Interviewer: The target is the copper-sensing transcriptional repressor CsoR from Cyanobacteriota: MNGSNRLGKESLPISQQAEHSQHHDTEHEHTDHTHGTGEPAHPHVHSEESLRRIANRLSRIEGHVRGIKTMVQQNSPCPDVLLQIAAVRGALDKVARIVLDEHLTECIARAAHEGNIDVEIKELKAALDRFLP

The starting minibinder is: MTRKERAAEIAEKFKEFFVEYFEENPEKLEQFKKFIGEDLSPEEMGERFAEAPYDEFEKEEEEQ

Backbone model:
Amino acid sequence: MNGSNRLGKESLPISQQAEHSQHHDTEHEHTDHTHGTGEPAHPHVHSEESLRRIANRLSRIEGHVRGIKTMVQQNSPCPDVLLQIAAVRGALDKVARIVLDEHLTECIARAAHEGNIDVEIKELKAALDRFLP
Amino acid sequence: MTRKERAAEIAEKFKEFFVEYFEENPEKLEQFKKFIGEDLSPEEMGERFAEAPYDEFEKEEEEQ
Repeated sequence: MNGSNRLGKESLPISQQAEHSQHHDTEHEHTDHTHGTGEPAHPHVHSEESLRRIANRLSRIEGHVRGIKTMVQQNSPCPDVLLQIAAVRGALDKVARIVLDEHLTECIARAAHEGNIDVEIKELKAALDRFLP
Repeated sequence: MTRKERAAEIAEKFKEFFVEYFEENPEKLEQFKKFIGEDLSPEEMGERFAEAPYDEFEKEEEEQ
């Protein structure tokens, strides 16, 4: 493992390994205590399922980053480390796209249901301003 | 207002928003297209994202 090129990108793709071992975190009391004007049944309760999908992707990324840390500690070649960093950036971009898509979907659903379209447009603008500085 | 009319109003407002936003921030347009992985114009973005709920609503009405 130390300084070996066998581990970086070919022998242990972190994404494959992390997919089956990192998912046993126990009950994490994750209660949201804020409930502004939300209707009790969003027409879609996907927020819980979607949050789990996002969390699963982040768990894979977490394991991937941990693998990069190990590569650095073992003096893996710089190009191999950079390749893994680029892969992590790509995975984070996919997560960000999912998060933004969920936000857009929620804004549209609220507008369609009975929301104020101008308010939802402001929410969308705020999300874009934050994501696209 | 019918569901179809509501859907059209939403699509028009979101379309106007995307067009205006990227006219004011033209450098961000390419960044956003790269991010979403689609080569959409701002007008297409408004229609693309606003149309998905309409299909579900129209199905429910037509089955009635």

Designer: Every structure and outcome here is computed, not measured in an experiment.

Interviewer: Take K13M/F22Y/F57Y in the binder. K13 rests on target I117, F22 grazes target L132, and F57 has no stable contact.

Designer: A predicted loss. The variant cannot be placed reliably, so contacts offer no explanation.

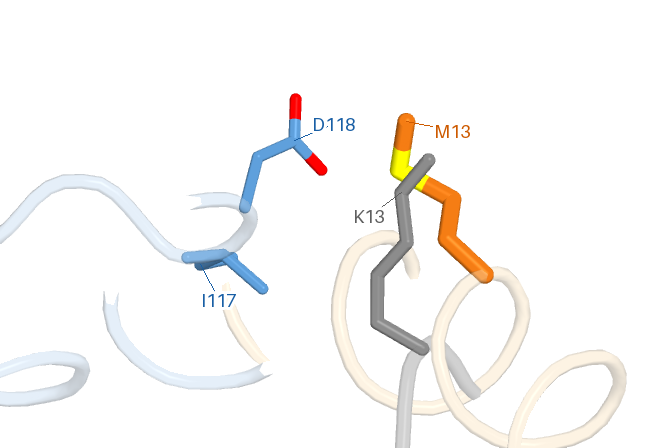
K13M on the earlier pose near target I117 and D118, with the old side chain gray, the new orange and target residues blue. Dashes in these pictures mark polar contacts in a single prediction; the description keeps to bonds found in a majority of the models.

Interviewer: What about F14I/F32I/E60R? F14 meets target I108, I121 and L124, F32 meets target L100, L128 and L132, and E60 is unengaged.

Designer: The modelled interface improves greatly, making this the running best. The isoleucines keep only target I108 and L132, respectively, while R60 reaches target H46 and T105 and forms a salt bridge with E102. Binder F18 and F22 gain packing, so smaller neighbors may let them settle closer, though no mutation is isolated.

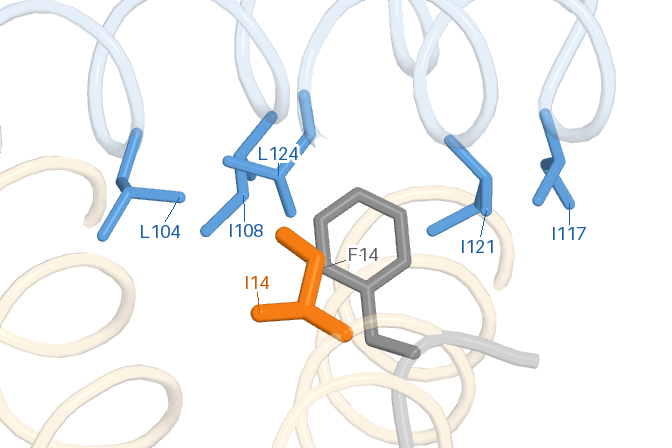
F14I among target L104, I108, I117, I121 and L124.

Interviewer: And A7Y/K28V? A7 skims target I108 and A112; K28 lies against target L132, hydrogen-bonding to its backbone.

Designer: A large predicted loss, with no dependable pose. Valine's side chain cannot make that bond, and tyrosine may crowd position 7.

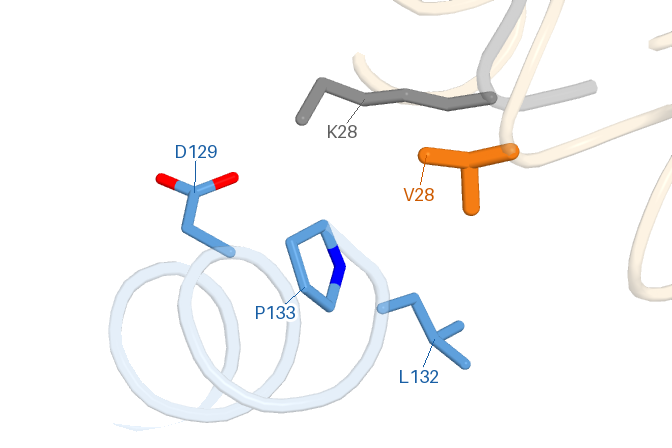
K28V near target D129, L132 and P133.

Interviewer: E27H/K34R changes two helix 2 residues without lasting target contacts.

Designer: That brings a predicted gain, and both carry forward. H27 brushes target P133, and R34 pairs with target D93 despite the positive R89 nearby. That salt bridge may contribute.

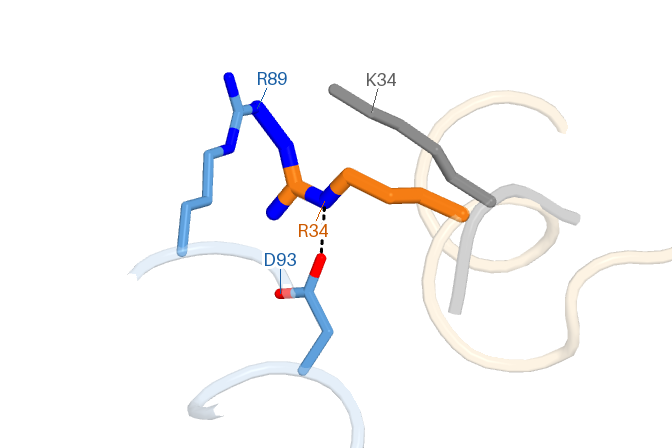
K34R beside target R89 and D93.

Interviewer: R34W/E63H replaces that arginine and the unengaged E63.

Designer: The modelled interface deteriorates. Neither newcomer holds a contact, and binder Q31 loses its hydrogen bond to target P133. Losing these polar links may matter.

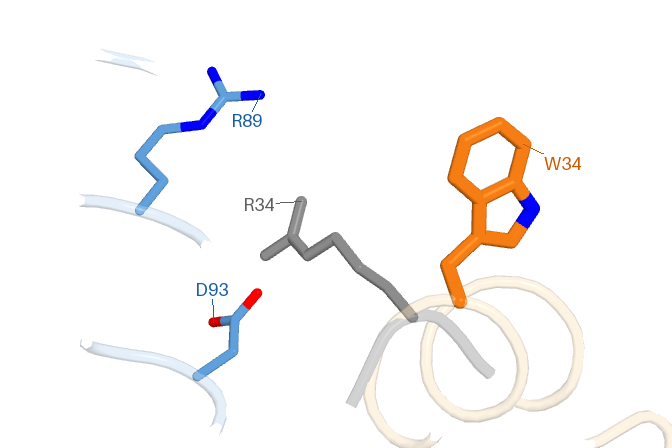
R34W near target R89 and D93.

Interviewer: How about Q31W/F57W? Q31 touches target L132 and bonds to P133's backbone; F57 covers target I108 and A109.

Designer: A loss is predicted. W57 keeps the same partners, but W31 only leans on target P133, and binder R34's salt bridge goes. Bulk may substitute poorly for glutamine's hydrogen bond.

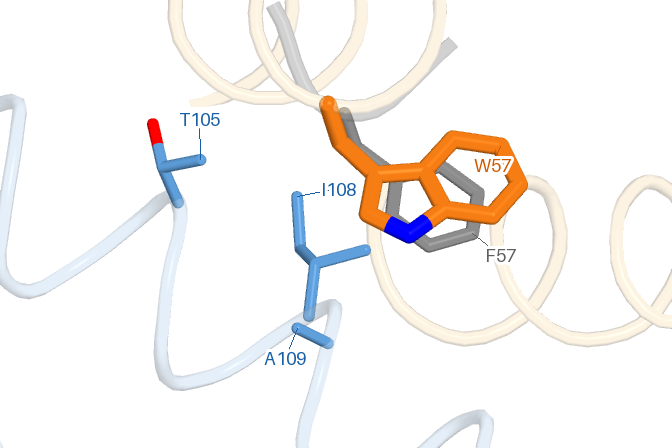
F57W beside target T105, I108 and A109.

Interviewer: Next, A7K/P53L/R60E. On the target, A7 skims I108 and A112, P53 meets L104 and T105, and R60 engages H46, E102 and T105.

Designer: The modelled interface deteriorates sharply, and the pose shifts. L53 meets target I108, while K7 and E60 hold nothing. Target E102 plausibly repels the new glutamate.

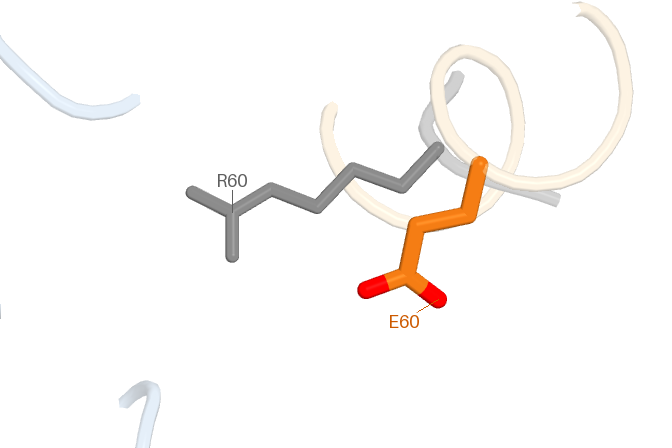
R60E, with the old binder overlaid on the new pose.

Interviewer: And R3L/F35Y/F49W? R3 grazes target A109, A112 and H113; F35 contacts target D93, A96 and F131; F49 covers target L100 and L104.

Designer: A large predicted loss. L3 rests on target A112, Y35 adds a backbone hydrogen bond with target D93, and W49 spreads to target R97 and D101. Binder R34 and R48 lose their salt bridges, so the larger rings may disturb their neighbors.

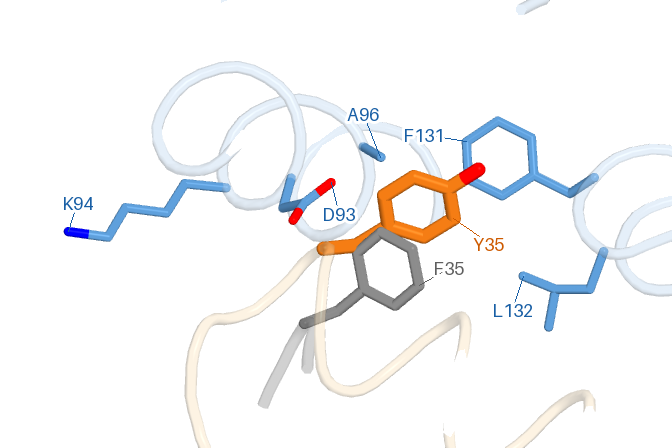
F35Y among target D93, A96, F131 and L132.

Interviewer: R3L/F49L/Y54F revisits two of those positions, plus Y54, which brushes target I108.

Designer: The prediction is essentially unchanged, so the running best stays. L3 lies against target A112 and H113, while L49 only skims target L100 and L104. Small packing changes may cancel.

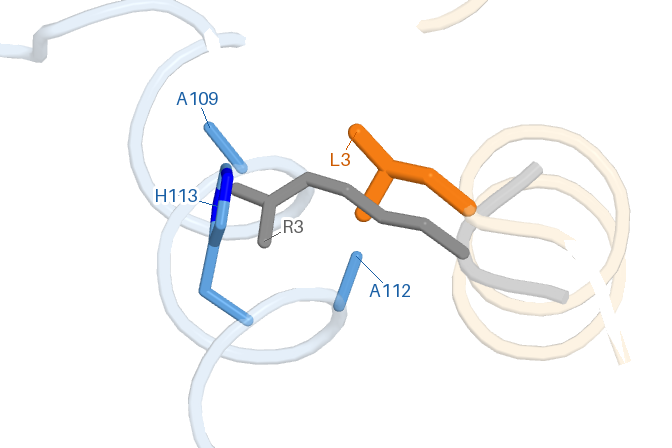
R3L near target A109, A112 and H113.

Interviewer: What of R6I/H27M/R60K? R6 hydrogen-bonds to target A112's backbone, H27 brushes target P133, and R60 pairs with target E102.

Designer: A predicted loss. K60 pairs with target E102 and E106, but M27 is unengaged and I6 touches target A112 without the hydrogen bond, a possible cost.

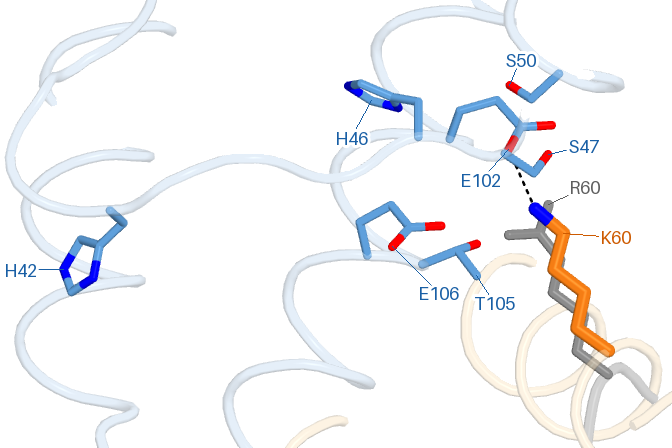
R60K among target H46, E102, T105 and E106.

Interviewer: Then R6T/A7T/H27F/K28Q? The first pair sits by target A112, the second by target L132 and P133.

Designer: The modelled interface deteriorates badly. T7 meets target I108 and Q28 bonds to the target backbone at L132 and P133, but T6 and F27 disengage. Losing the R6 anchor may contribute.

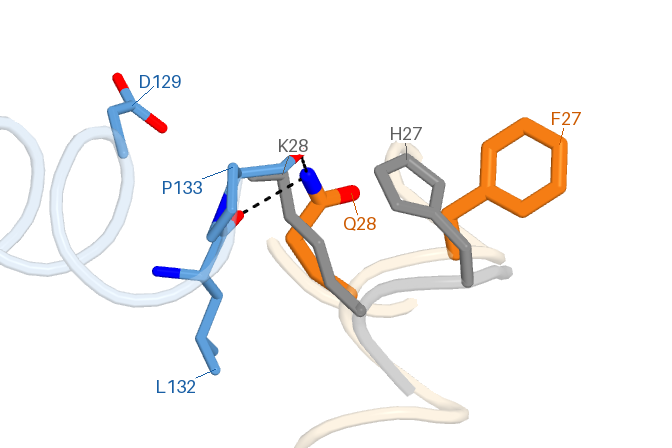
K28Q and H27F near target D129, L132 and P133.

Interviewer: Consider R3Y/H27W/F57L. R3 and H27 touch the target lightly, while F57 covers target I108 and A109.

Designer: No real change is predicted, and nothing carries forward. Y3 meets target A112 and H113, W27 stays peripheral, and L57 adds target T105, which binder R60 releases. Position 57 may not need a ring.

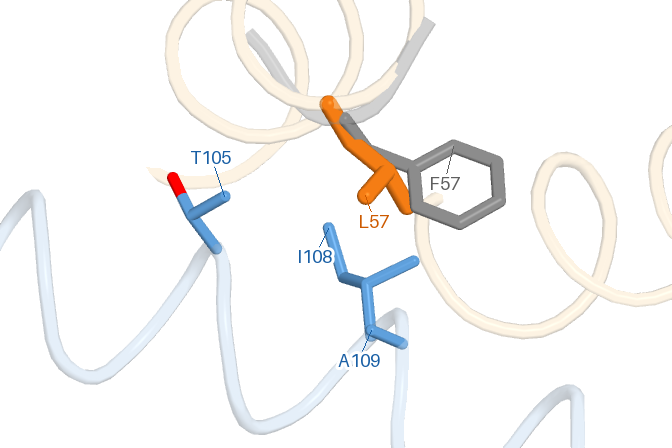
F57L near target T105, I108 and A109, with the old binder on the new pose.

Interviewer: And R3L/A7T/R34A/E63R? R3 and A7 graze target A112, R34 pairs with target D93, and E63 is free.

Designer: This variant shows a predicted loss. T7 reaches target I108, L3 makes only glancing contact, and A34 and R63 find no partner. The missing salt bridge or binder Q31's lost hydrogen bond could be involved.

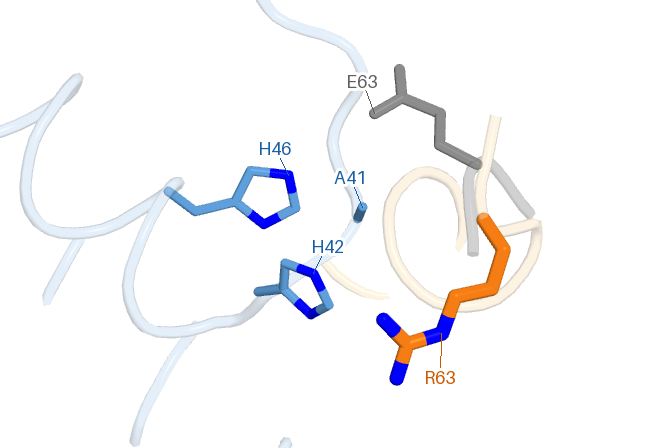
E63R with target A41, H42 and H46.

Interviewer: F35M/R60K alters the ring on target D93, A96 and F131, and the arginine at target E102.

Designer: The prediction holds level, and the running best stands. M35 adds target R97, while K60 touches only target H46. The salt bridges to target D93 and E102 both go, suggesting neither is indispensable.

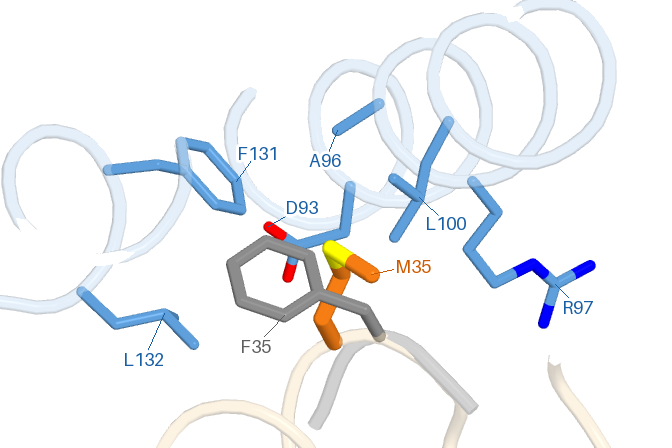
F35M among target D93, A96, R97 and F131.

Interviewer: What about R6Y/R60M/E63Q? The arginines hold target A112 and E102, respectively; E63 holds nothing.

Designer: The predicted loss is large, with a shifted pose. Y6 bonds to the target backbone at A111 and G115, and M60 merely grazes target A112 and H113. The arginines may help set the binder's orientation.

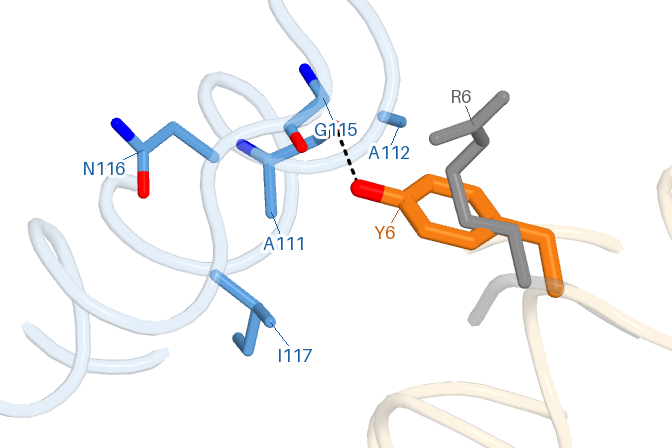
R6Y beside target A111, A112 and G115.

Interviewer: And F22W/Q31Y? Both old residues touch target L132, and Q31 bonds to target P133.

Designer: The modelled interface deteriorates. W22 keeps its partner and Y31 hydrogen-bonds to target D93, but binder F35 leaves target F131, and binder R34 and R48 lose their salt bridges. Crowding is a plausible cause.

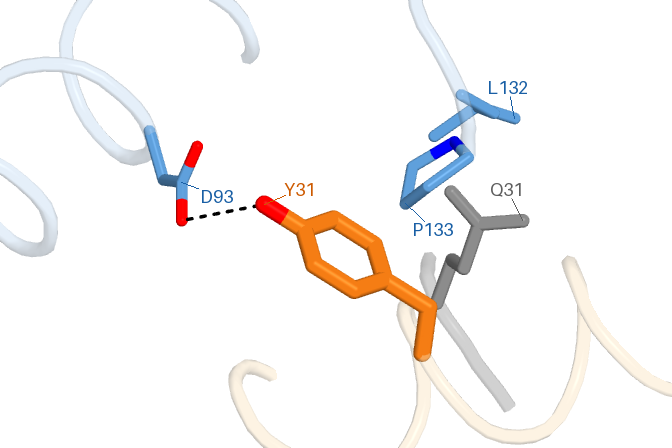
Q31Y near target D93, L132 and P133.

Interviewer: How about R3L/I10A/F35V/P53A? On the target, R3 grazes A112 and H113; I10 meets I108, A111, A112 and I117; F35 meets D93, A96 and F131; P53 meets L104 and T105.

Designer: A predicted gain, and all four carry forward. L3 settles on target A112 and H113, A10 keeps target I108 and I117, V35 trades target A96 for R97, and A53 keeps target L104. Binder I14 gains target I117, though R34's salt bridge goes. Smaller side chains may seat the helices better, but no mutation earns sole credit.

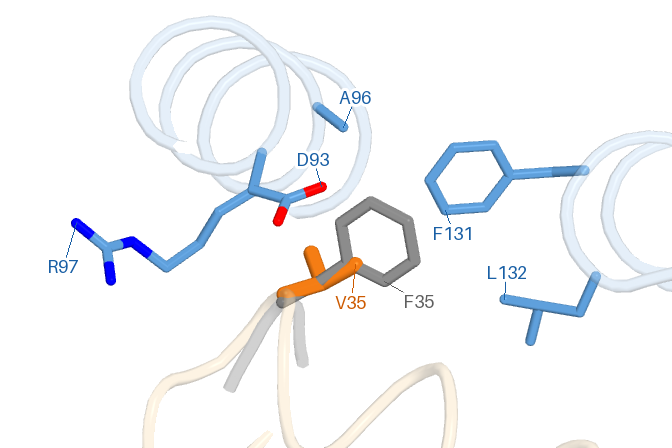
F35V among target D93, A96, R97 and F131.

Interviewer: Which design is best overall?

Designer: That one, with a confidently modelled interface and a large predicted gain over the start: MTLKERAAEAAEKIKEFFVEYFEENPHKLEQIKRVIGEDLSPEEMGERFAEAAYDEFEKREEEQ

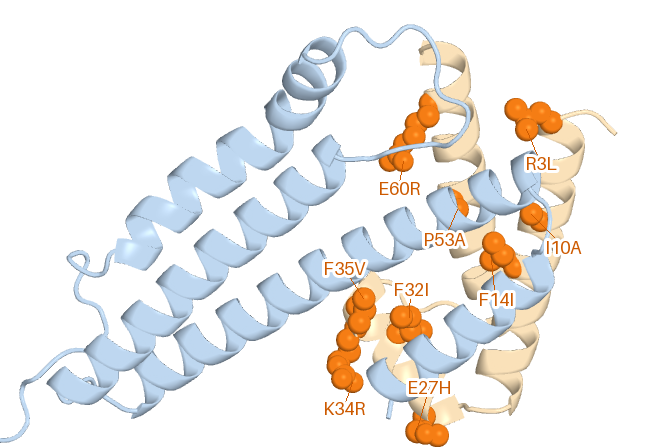
The final complex, with the target pale blue, the binder pale orange and changed side chains as orange spheres.

Interviewer: What does this target want from a binder?

Designer: The predictions favor hydrophobic cover for target L100, L104, I108, I117, L124, L128 and L132. Binder F17, F18, Y21, F22, F49 and F57 supply rings, alongside compact side chains at 10, 14, 32, 35 and 53.

Around that core, they favor hydrogen-bond donors for the target backbone: binder R6 at A112, K28 at L132 and Q31 at P133. Positive residues at binder 34 and 60 appear to suit target D93 and E102, even though their salt bridges can lapse.

They disfavor enlarging binder A7, putting rings at 31, enlarging 35 and 49 together, or removing the positive charge at 6, 28, 34 or 60. Each preference is inferred from mutations made in combination.